Biochemist: How does the starting antibody Fv sit on its target, an ArsR family transcriptional regulator from Actinomycetota?

Target: MTTAIAALTDDHCRALAKVAERPRRHDRLVVDLSDDLPGAGATDRGAEALVWLDAHGLASGPSSALGVWQLTSRGRAMLGQVQSRVGGQ

Starting Fv: VH: EVQLVESGPGLVQPSQSLSITCTVSGFSPKYYIVHWVRQSPGKGLEWLGVIFWNGSTEYNAAFISRLSITKDNSKSQVFFKMNSLQPNDTAVYYCDRKDMNSYYFDYWGQGTLVTVSA VL: DVLMTQSPLSLPVSLGDQASISCRSSQTDGGGGGNELLEWYLQKPGQSPKLLIYKVSNRAYGVPDRFSGSGSGTDFTLKISRVEAEDLGVYYCFQVNFDGYTFGGGTKLEIK

The predicted pose of the binder on its target:
């Protein structure tokens, strides 16, 4: 249950940020996230990152109301830590 | 290989409930998303609802008050239940698969005809 | 609700003709050109629907190159460069957008 920031891959960090931007259905989110992932296998890696976030309690989705993804409180906190590190600001 | 097989009642009386079982084989249930679609002479293909790998569901707004989709991963089965059937619910009902990449329906069942008597 | 309008409803052709089928949605899905979640399916007589095109213009595995998809925003087209007897059936477009999942009304391709 305790996920440390050091356990996050670059794909996980990009997925966190993409979920946070706005609510999206799974189908839309996978395409948009995959477009941001460098290298081969971007579609599979994007979907796997989202499943990983859900499994680790950082994101919730697709939820039943509109089938959209949202960050959990833990996910928002984790994103804040990731963005502090990357931005240096 | 990959198969989806719908099993339904065939004939249903008005105001009764419809239950259809979709039995899936040839892939891991952990990695699939199953949609339900029906086809009628009057409306062609209609999307009805979806169940995701994690058990979350979404329904077509026109059906949400009378539709329930559930599953049993250990049996590789997805269950479709629709209440209060009327004659215009007569259709061929399909279950279809998308992988978690969610681009498109890569496999369709053969469909099961459900007739609601007039 | 999202509306998908297909035209024509019926398209009679001779073998070897070009065919063009139009699909218009009431709203965009937020994708850029080529990334819209727009699919084309063919249902041949007596069969379940089968995928032809996904994400506007990508042919599914095994789909002949005489099939091509194009469009963006709310307007999409499926073209068949040389119609063959095996191409007859009903063509459906399908869209996923923020408001949901929707099929077009269908276009029946008929060989005269």
């Amino acid at each position: 249950m305790t996920t440390a920031i050091a356990a996050l891959t670059d794909d996980h960090c990009r997925a966190l940020a993409k979920v946070a931007e706005r609510p999206r259905r799974h189908d839309r989110l996978v395409v948009d996230l995959s477009d941001d992932l460098p290298g081969a296998g971007a579609t599979d890696r994007g979907a796997e990152a989202l499943v990983w976030l859900d499994a680790h309690g950082l994101a919730s989705g697709p939820s039943s109301a509109l089938g959209v993804w949202q960050l959990t409180s833990r996910g928002r906190a984790m994103l804040g830590q990731v963005q502090s590190r990357v931005g240096g600001q | 290989e990959v198969q989806l097989v719908e099993s339904g009642p065939g004939l249903v009386q008005p105001s009764q409930s419809l239950s259809i079982t979709c039995t899936v084989s040839g892939f891991s249930p952990k990695y699939y998303i199953v949609h339900w679609v029906r086809q009628s002479p009057g409306k062609g293909l209609e999307w009805l609802g979806v169940i995701f790998w994690n058990g979350s569901t979404e329904y077509n707004a026109a059906f949400i008050s009378r539709l329930s989709i559930t599953k049993d991963n250990s049996k590789s089965q997805v269950f479709f239940k629709m209440n209060s059937l009327q004659p215009n619910d007569t259709a061929v009902y399909y279950c279809d698969r998308k992988d978690m990449n969610s681009y498109y329906f890569d496999y369709w069942g053969q469909g099961t005809l459900v007739t609601v008597s007039a | 609700d999202v509306l998908m309008t297909q035209s024509p409803l019926s398209l009679p052709v001779s073998l070897g003709d070009q065919a063009s089928i139009s699909c218009r949605s009431s709203q965009t899905d937020g994708g850029g050109g080529g990334n819209e979640l727009l699919e084309w399916y063919l249902q041949k007589p007596g069969q379940s629907p089968k995928l032809l095109i996904y994400k506007v213009s990508n042919r599914a595995y095994g789909v002949p190159d005489r099939f091509s998809g194009s469009g963006s925003g709310t307007d999409f087209t499926l073209k068949i460069s040389r119609v063959e007897a095996e191409d007859l059936g009903v063509y459906y477009c399908f869209q996923v957008n923020f408001d949901g999942y929707t099929f077009g009304g269908g276009t029946k391709l008929e060989i005269k």

Structural biologist: All structures and binding effects here are model predictions, never assayed. Numbering runs sequentially along each chain. Heavy-chain CDR-H2 covers the target's Pro62 loop, CDR-H3 lies against the helices bearing Val31 and Val51, and the light chain meets target Arg25, Asp27 and Arg28.

Biochemist: Should I expect heavy-chain Glu58Lys/Met100Tyr to change binding?

Structural biologist: Yes, the prediction is far worse. Glu58 forms a salt bridge with target Arg25, and Met100 rests against target Val51. The variant has no reliable placement, so charge repulsion and crowding are only possible explanations.

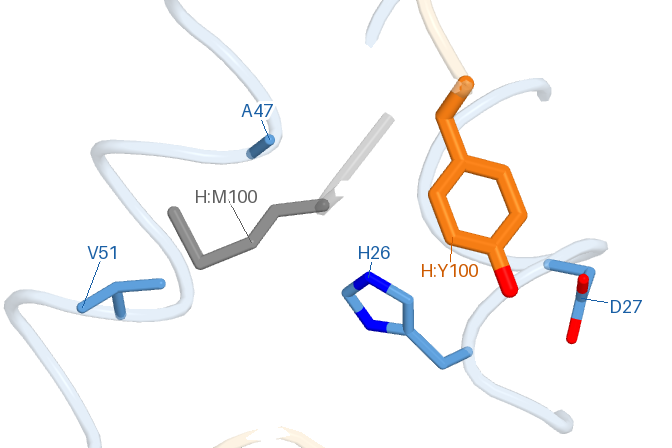
Heavy-chain Met100Tyr overlaid on the parent's pose near target Ala47 and Val51, with the old side chain gray, the new orange and target residues blue. Dashes in these pictures mark polar contacts in a single prediction; the discussion ignores those that don't recur across predictions.

Biochemist: Should I prioritize heavy-chain Thr57Tyr/Lys98Phe?

Structural biologist: No, predicted binding falls steeply. Thr57 only grazes target Ser64, but Lys98 pairs with target Asp27. Phenylalanine cannot replace that charge, which may matter, though the model finds no convincing arrangement to inspect.

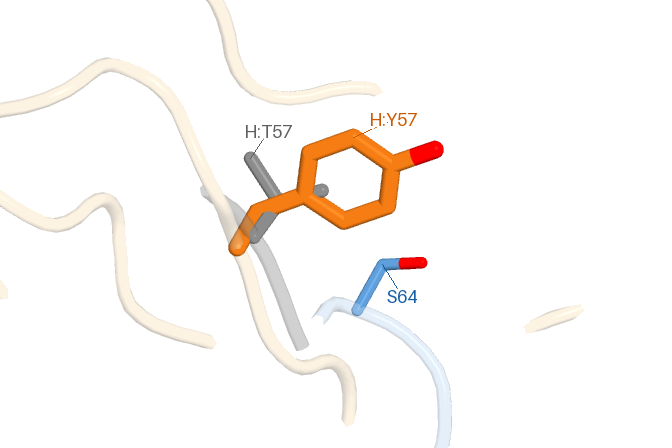
Heavy-chain Thr57Tyr overlaid on the parent's pose beside target Ser64.

Biochemist: Does light-chain Leu37Val/Gly100Arg make the binder stick better?

Structural biologist: No, modelled binding is much worse, with an uncertain pose. Leu37 lies against target Asp27 and Arg28, which valine might not reach. Gly100 skims target Arg25, where another arginine could be repelled.

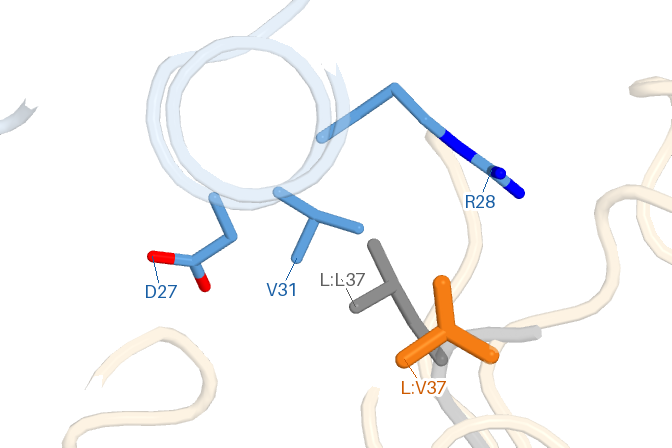
Light-chain Leu37Val with target Asp27, Arg28 and Val31.

Biochemist: Would heavy-chain Ser56Gln with light-chain Leu37Phe leave binding intact?

Structural biologist: No, it is expected to weaken sharply, and the docking is unresolved. Ser56 hydrogen-bonds to the backbone of target Pro62. Longer glutamine might miss that bond, or phenylalanine might crowd the leucine's site.

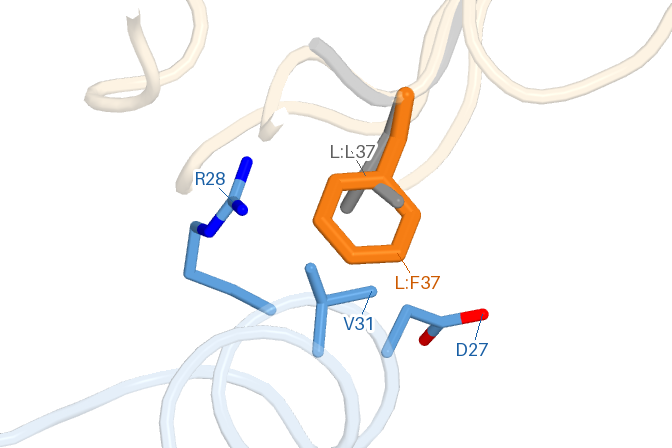
Light-chain Leu37Phe overlaid on the parent's pose near target Asp27, Arg28 and Val31.

Biochemist: Is light-chain Leu37Ser worth prioritizing?

Structural biologist: No, computed binding drops heavily, again without a trustworthy pose. This swap stands alone, so leucine itself matters. Small, polar serine presumably cannot cover target Asp27 and Arg28 as leucine does.

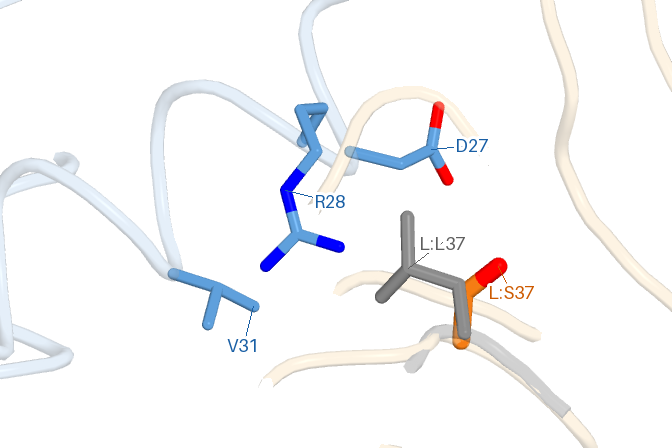
Light-chain Leu37Ser overlaid on the parent's pose near target Asp27, Arg28 and Val31.

Biochemist: Does heavy-chain Asn54Ile with light-chain Asp29Ser improve binding?

Structural biologist: No, it is predicted to be far worse. Asn54 hydrogen-bonds to target Asp54 and the Gly61 backbone, while Asp29 pairs with target Arg28. The variant cannot be placed securely, but isoleucine lacks the polar group and serine the charge those contacts need.

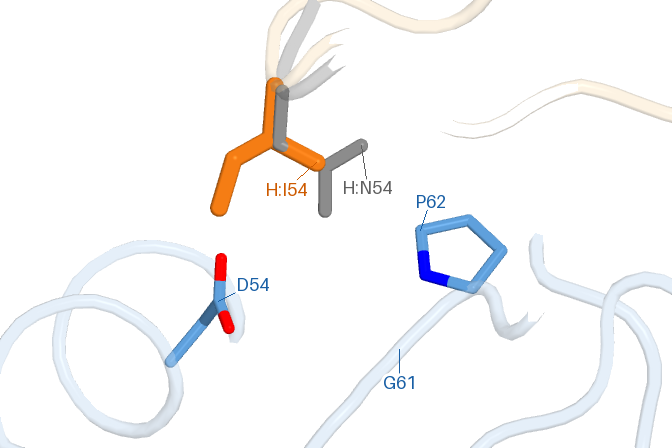
Heavy-chain Asn54Ile overlaid on the parent's pose near target Asp54, Gly61 and Pro62.

Biochemist: What should I expect from heavy-chain Trp53Phe with light-chain Tyr101Arg?

Structural biologist: A large predicted change for the worse, with no dependable pose. Trp53 nestles among target His26, Val51, Pro62 and Trp69, and Tyr101 hydrogen-bonds to target Asp27. A smaller ring may underfill that site, or arginine may fit poorly despite its complementary charge.

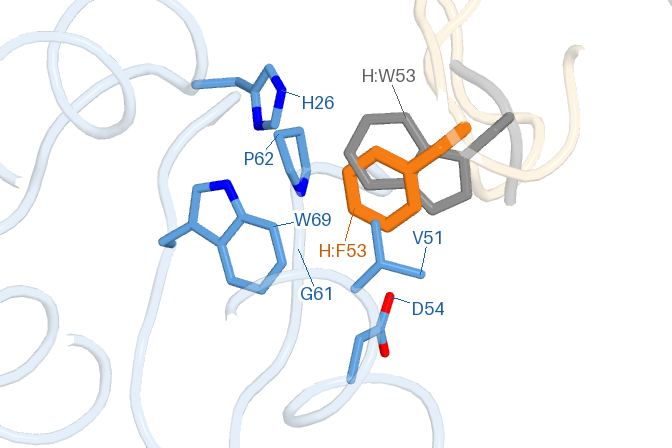
Heavy-chain Trp53Phe among target His26, Val51, Pro62 and Trp69.

Biochemist: Should I prioritize heavy-chain Met100Ile?

Structural biologist: Yes, predicted binding rises, and this becomes the parent. Methionine contacts target Val51, whereas isoleucine also meets Ala47 and Glu48, and its backbone hydrogen-bonds to target His26. Heavy-chain Ser102 gains a hydrogen bond to target Asp27. The compact, branched side chain probably seats the loop more snugly.

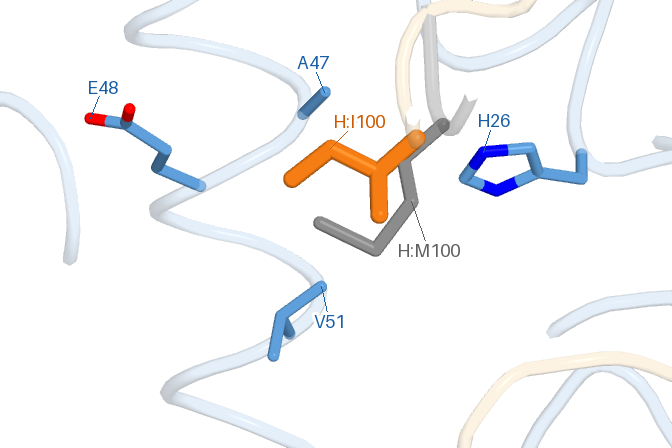
Heavy-chain Met100Ile with target His26, Ala47, Glu48 and Val51.

Biochemist: Does heavy-chain Phe52Ile/Ser56Thr with light-chain Gly100Asn tighten binding?

Structural biologist: No, modelled binding is far weaker and the placement doubtful. The swaps remove a ring lying against target His26 and Pro62, branch the residue bonded to Pro62, and add bulk near target Arg25. Any could be responsible.

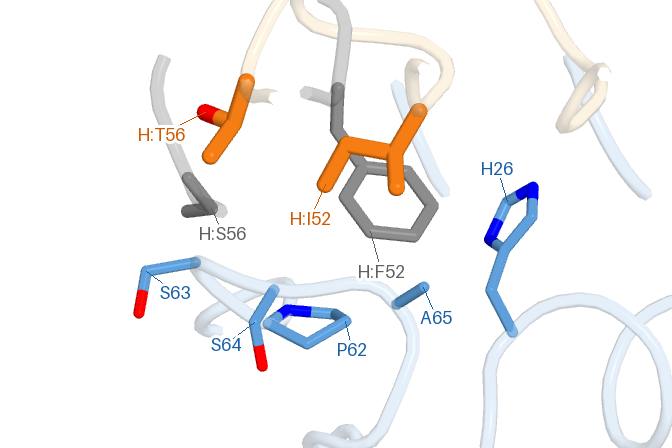
Heavy-chain Phe52Ile/Ser56Thr near target His26, Pro62 and Ser63.

Biochemist: Would heavy-chain Glu58Arg change binding?

Structural biologist: Yes, greatly for the worse in the prediction, with no settled pose. A positive charge replaces the salt-bridge partner of target Arg25. Together with the earlier lysine variant, this suggests the position needs its acid.

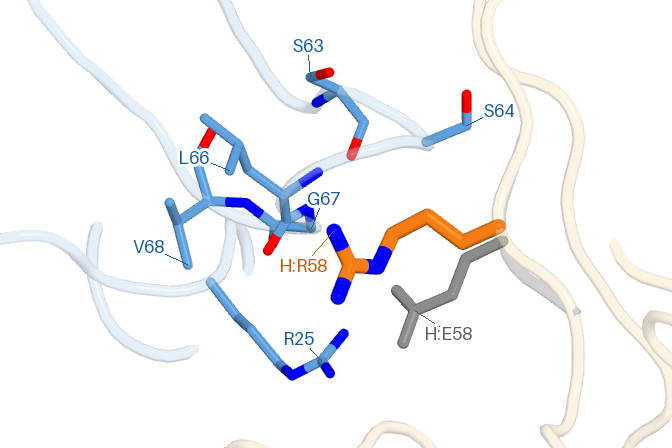
Heavy-chain Glu58Arg overlaid on the parent's pose near target Arg25.

Biochemist: Does heavy-chain Tyr31Arg/Ser102Tyr with light-chain Lys55Leu deserve priority?

Structural biologist: Yes, computed binding improves, making this the parent. Tyr31 touches target Val51, while Arg31 instead forms salt bridges with target Asp44 and Glu48. Tyr102 trades serine's hydrogen bond for packing against target Asp27 and Val31, and Leu55 keeps lysine's contact with that valine. Light-chain Asn35 loses touch with target Val31, and light-chain Val96 with target Asp27. Charge pairing and nonpolar cover both plausibly help, but no swap is isolated.

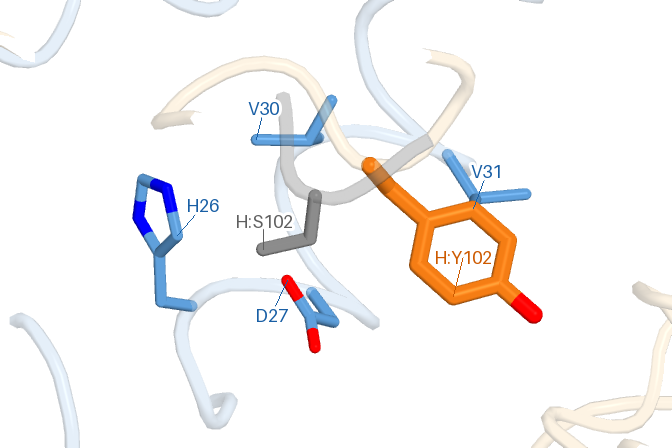
Heavy-chain Ser102Tyr with target His26, Asp27, Val30 and Val31.

Biochemist: Does heavy-chain Thr57Ser make it stick better?

Structural biologist: No, predicted binding stays roughly level, so the parent is kept. Threonine has no consistent target contact here, and serine just brushes target Ser64. Light-chain Phe98 picks up target Pro23 and Val68 without evident benefit.

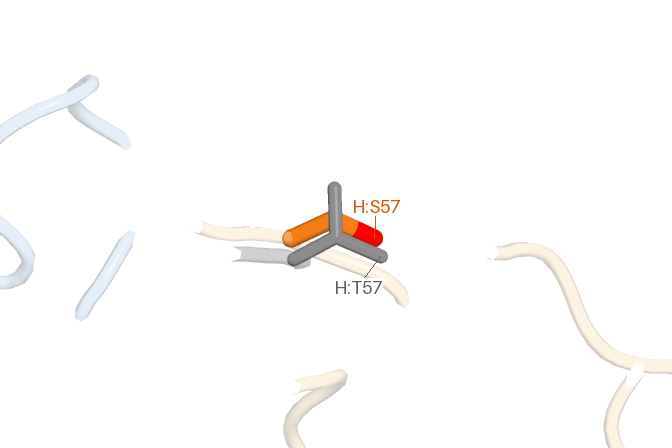
Heavy-chain Thr57Ser, with no target residue close enough to draw.

Biochemist: Should binding survive heavy-chain Arg31Tyr/Asn101Leu with light-chain Asp29Glu?

Structural biologist: It is expected to worsen greatly, and the complex is poorly defined. Tyrosine cannot keep Arg31's salt bridges, leucine lacks Asn101's hydrogen-bonding group for target Thr43, and glutamate lengthens the partner of target Arg28. Their effects cannot be separated.

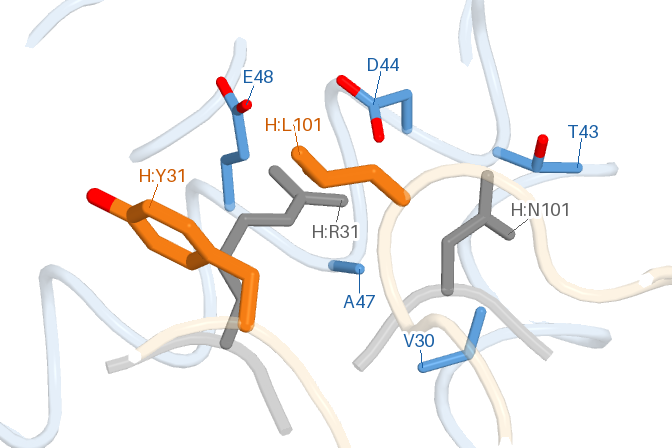
Heavy-chain Asn101Leu/Arg31Tyr overlaid on the parent's pose near target Thr43, Asp44 and Glu48.

Biochemist: Should I prioritize heavy-chain Asn101Glu/Tyr103Trp?

Structural biologist: No, modelled binding falls a long way. Glu101 still touches target Thr43 but loses the hydrogen bond and sits close to target Asp44, probably a repulsive pairing. Trp103 keeps tyrosine's contact with target Val31 but exchanges Thr43 for Asp27. Heavy-chain Tyr102 leaves that valine and hydrogen-bonds to the aspartate, and the two recently lost light-chain contacts return, apparently without compensating.

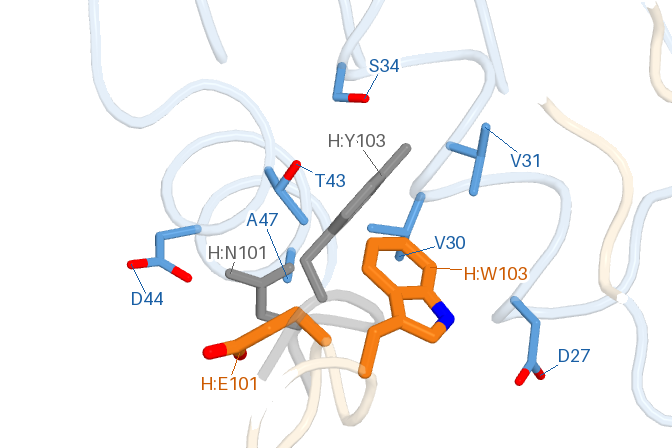
Heavy-chain Asn101Glu/Tyr103Trp near target Asp27, Val31, Thr43 and Asp44.

Biochemist: Does heavy-chain Arg31Lys/Ile33Leu strengthen binding?

Structural biologist: No, the prediction is much worse. Lysine keeps the salt bridge to target Glu48 but loses Asp44, perhaps because arginine's broader charged group spans the two acids better. Leu33 also loses isoleucine's faint contact with target His26, so either swap could contribute. Light-chain Val96 regains target Asp27.

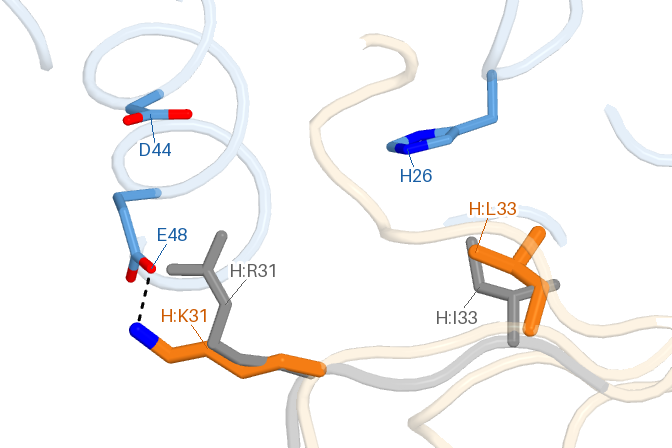
Heavy-chain Arg31Lys/Ile33Leu with target His26, Asp44 and Glu48.

Biochemist: Would heavy-chain Tyr103Asp leave binding intact?

Structural biologist: No, predicted binding changes for the worse. Tyrosine lies against target Val31 and Thr43, while aspartate only grazes the threonine. Losing the ring's nonpolar cover is the likely cost.

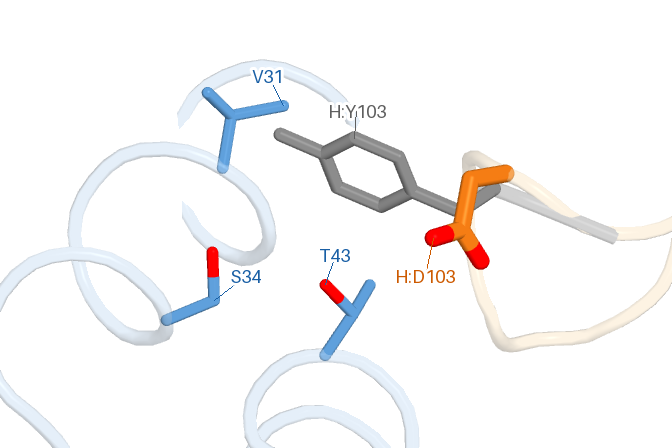
Heavy-chain Tyr103Asp with target Val31, Ser34 and Thr43.

Biochemist: Is heavy-chain Tyr32Thr/Ser56Arg one to prioritize?

Structural biologist: Yes, computed binding rises, and it becomes the parent. Neither residue at position 32 holds a lasting target contact. Arg56 gives up serine's hydrogen bond to target Pro62 and leans against target Ser63. That bond is evidently dispensable here, but the contacts do not clearly explain the gain.

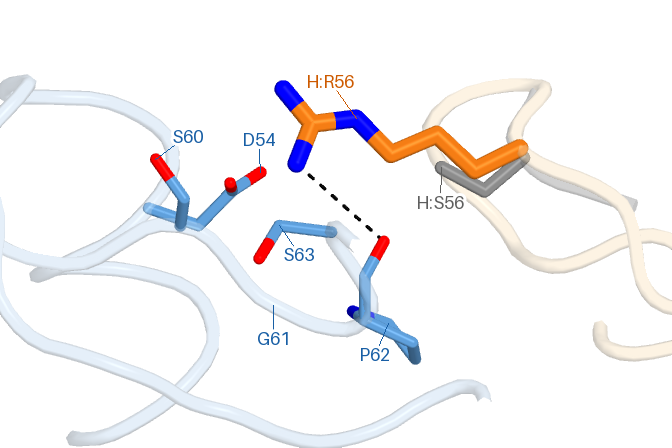
Heavy-chain Tyr32Thr/Ser56Arg, viewed at Ser56Arg, near target Pro62 and Ser63.

Biochemist: Which design comes out best overall?

Structural biologist: That one, with a confidently modelled interface and far better predicted binding than the start. It carries heavy-chain Tyr31Arg/Tyr32Thr/Ser56Arg/Met100Ile/Ser102Tyr and light-chain Lys55Leu.

Final Fv: VH: EVQLVESGPGLVQPSQSLSITCTVSGFSPKRTIVHWVRQSPGKGLEWLGVIFWNGRTEYNAAFISRLSITKDNSKSQVFFKMNSLQPNDTAVYYCDRKDINYYYFDYWGQGTLVTVSA VL: DVLMTQSPLSLPVSLGDQASISCRSSQTDGGGGGNELLEWYLQKPGQSPKLLIYLVSNRAYGVPDRFSGSGSGTDFTLKISRVEAEDLGVYYCFQVNFDGYTFGGGTKLEIK

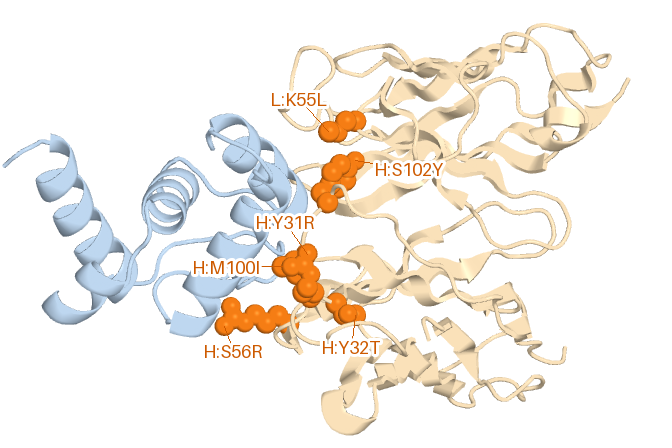
The whole final complex, with the target pale blue, the binder pale orange and side chains differing from the start as orange spheres.

Biochemist: So what does this target want from a binder?

Structural biologist: The predictions favor matched charges around well-fitted nonpolar contacts. Single swaps support heavy-chain Glu58 opposite target Arg25, compact heavy-chain Ile100 against target Ala47 and Val51, aromatic heavy-chain Tyr103 over target Val31, and light-chain Leu37 against target Asp27 and Arg28.

Combined swaps suggest, less firmly, heavy-chain Arg31 between target Asp44 and Glu48, and heavy-chain Tyr102 and light-chain Leu55 on target Val31. They also favor keeping heavy-chain Phe52, Trp53 and polar Asn54 around the target's Pro62 loop, neutral heavy-chain Asn101 by target Thr43, and acidic light-chain Asp29 by target Arg28.

The predictions argue against positive charge facing target Arg25, added acid beside target Asp44, and small polar replacements for light-chain Leu37 or heavy-chain Tyr103.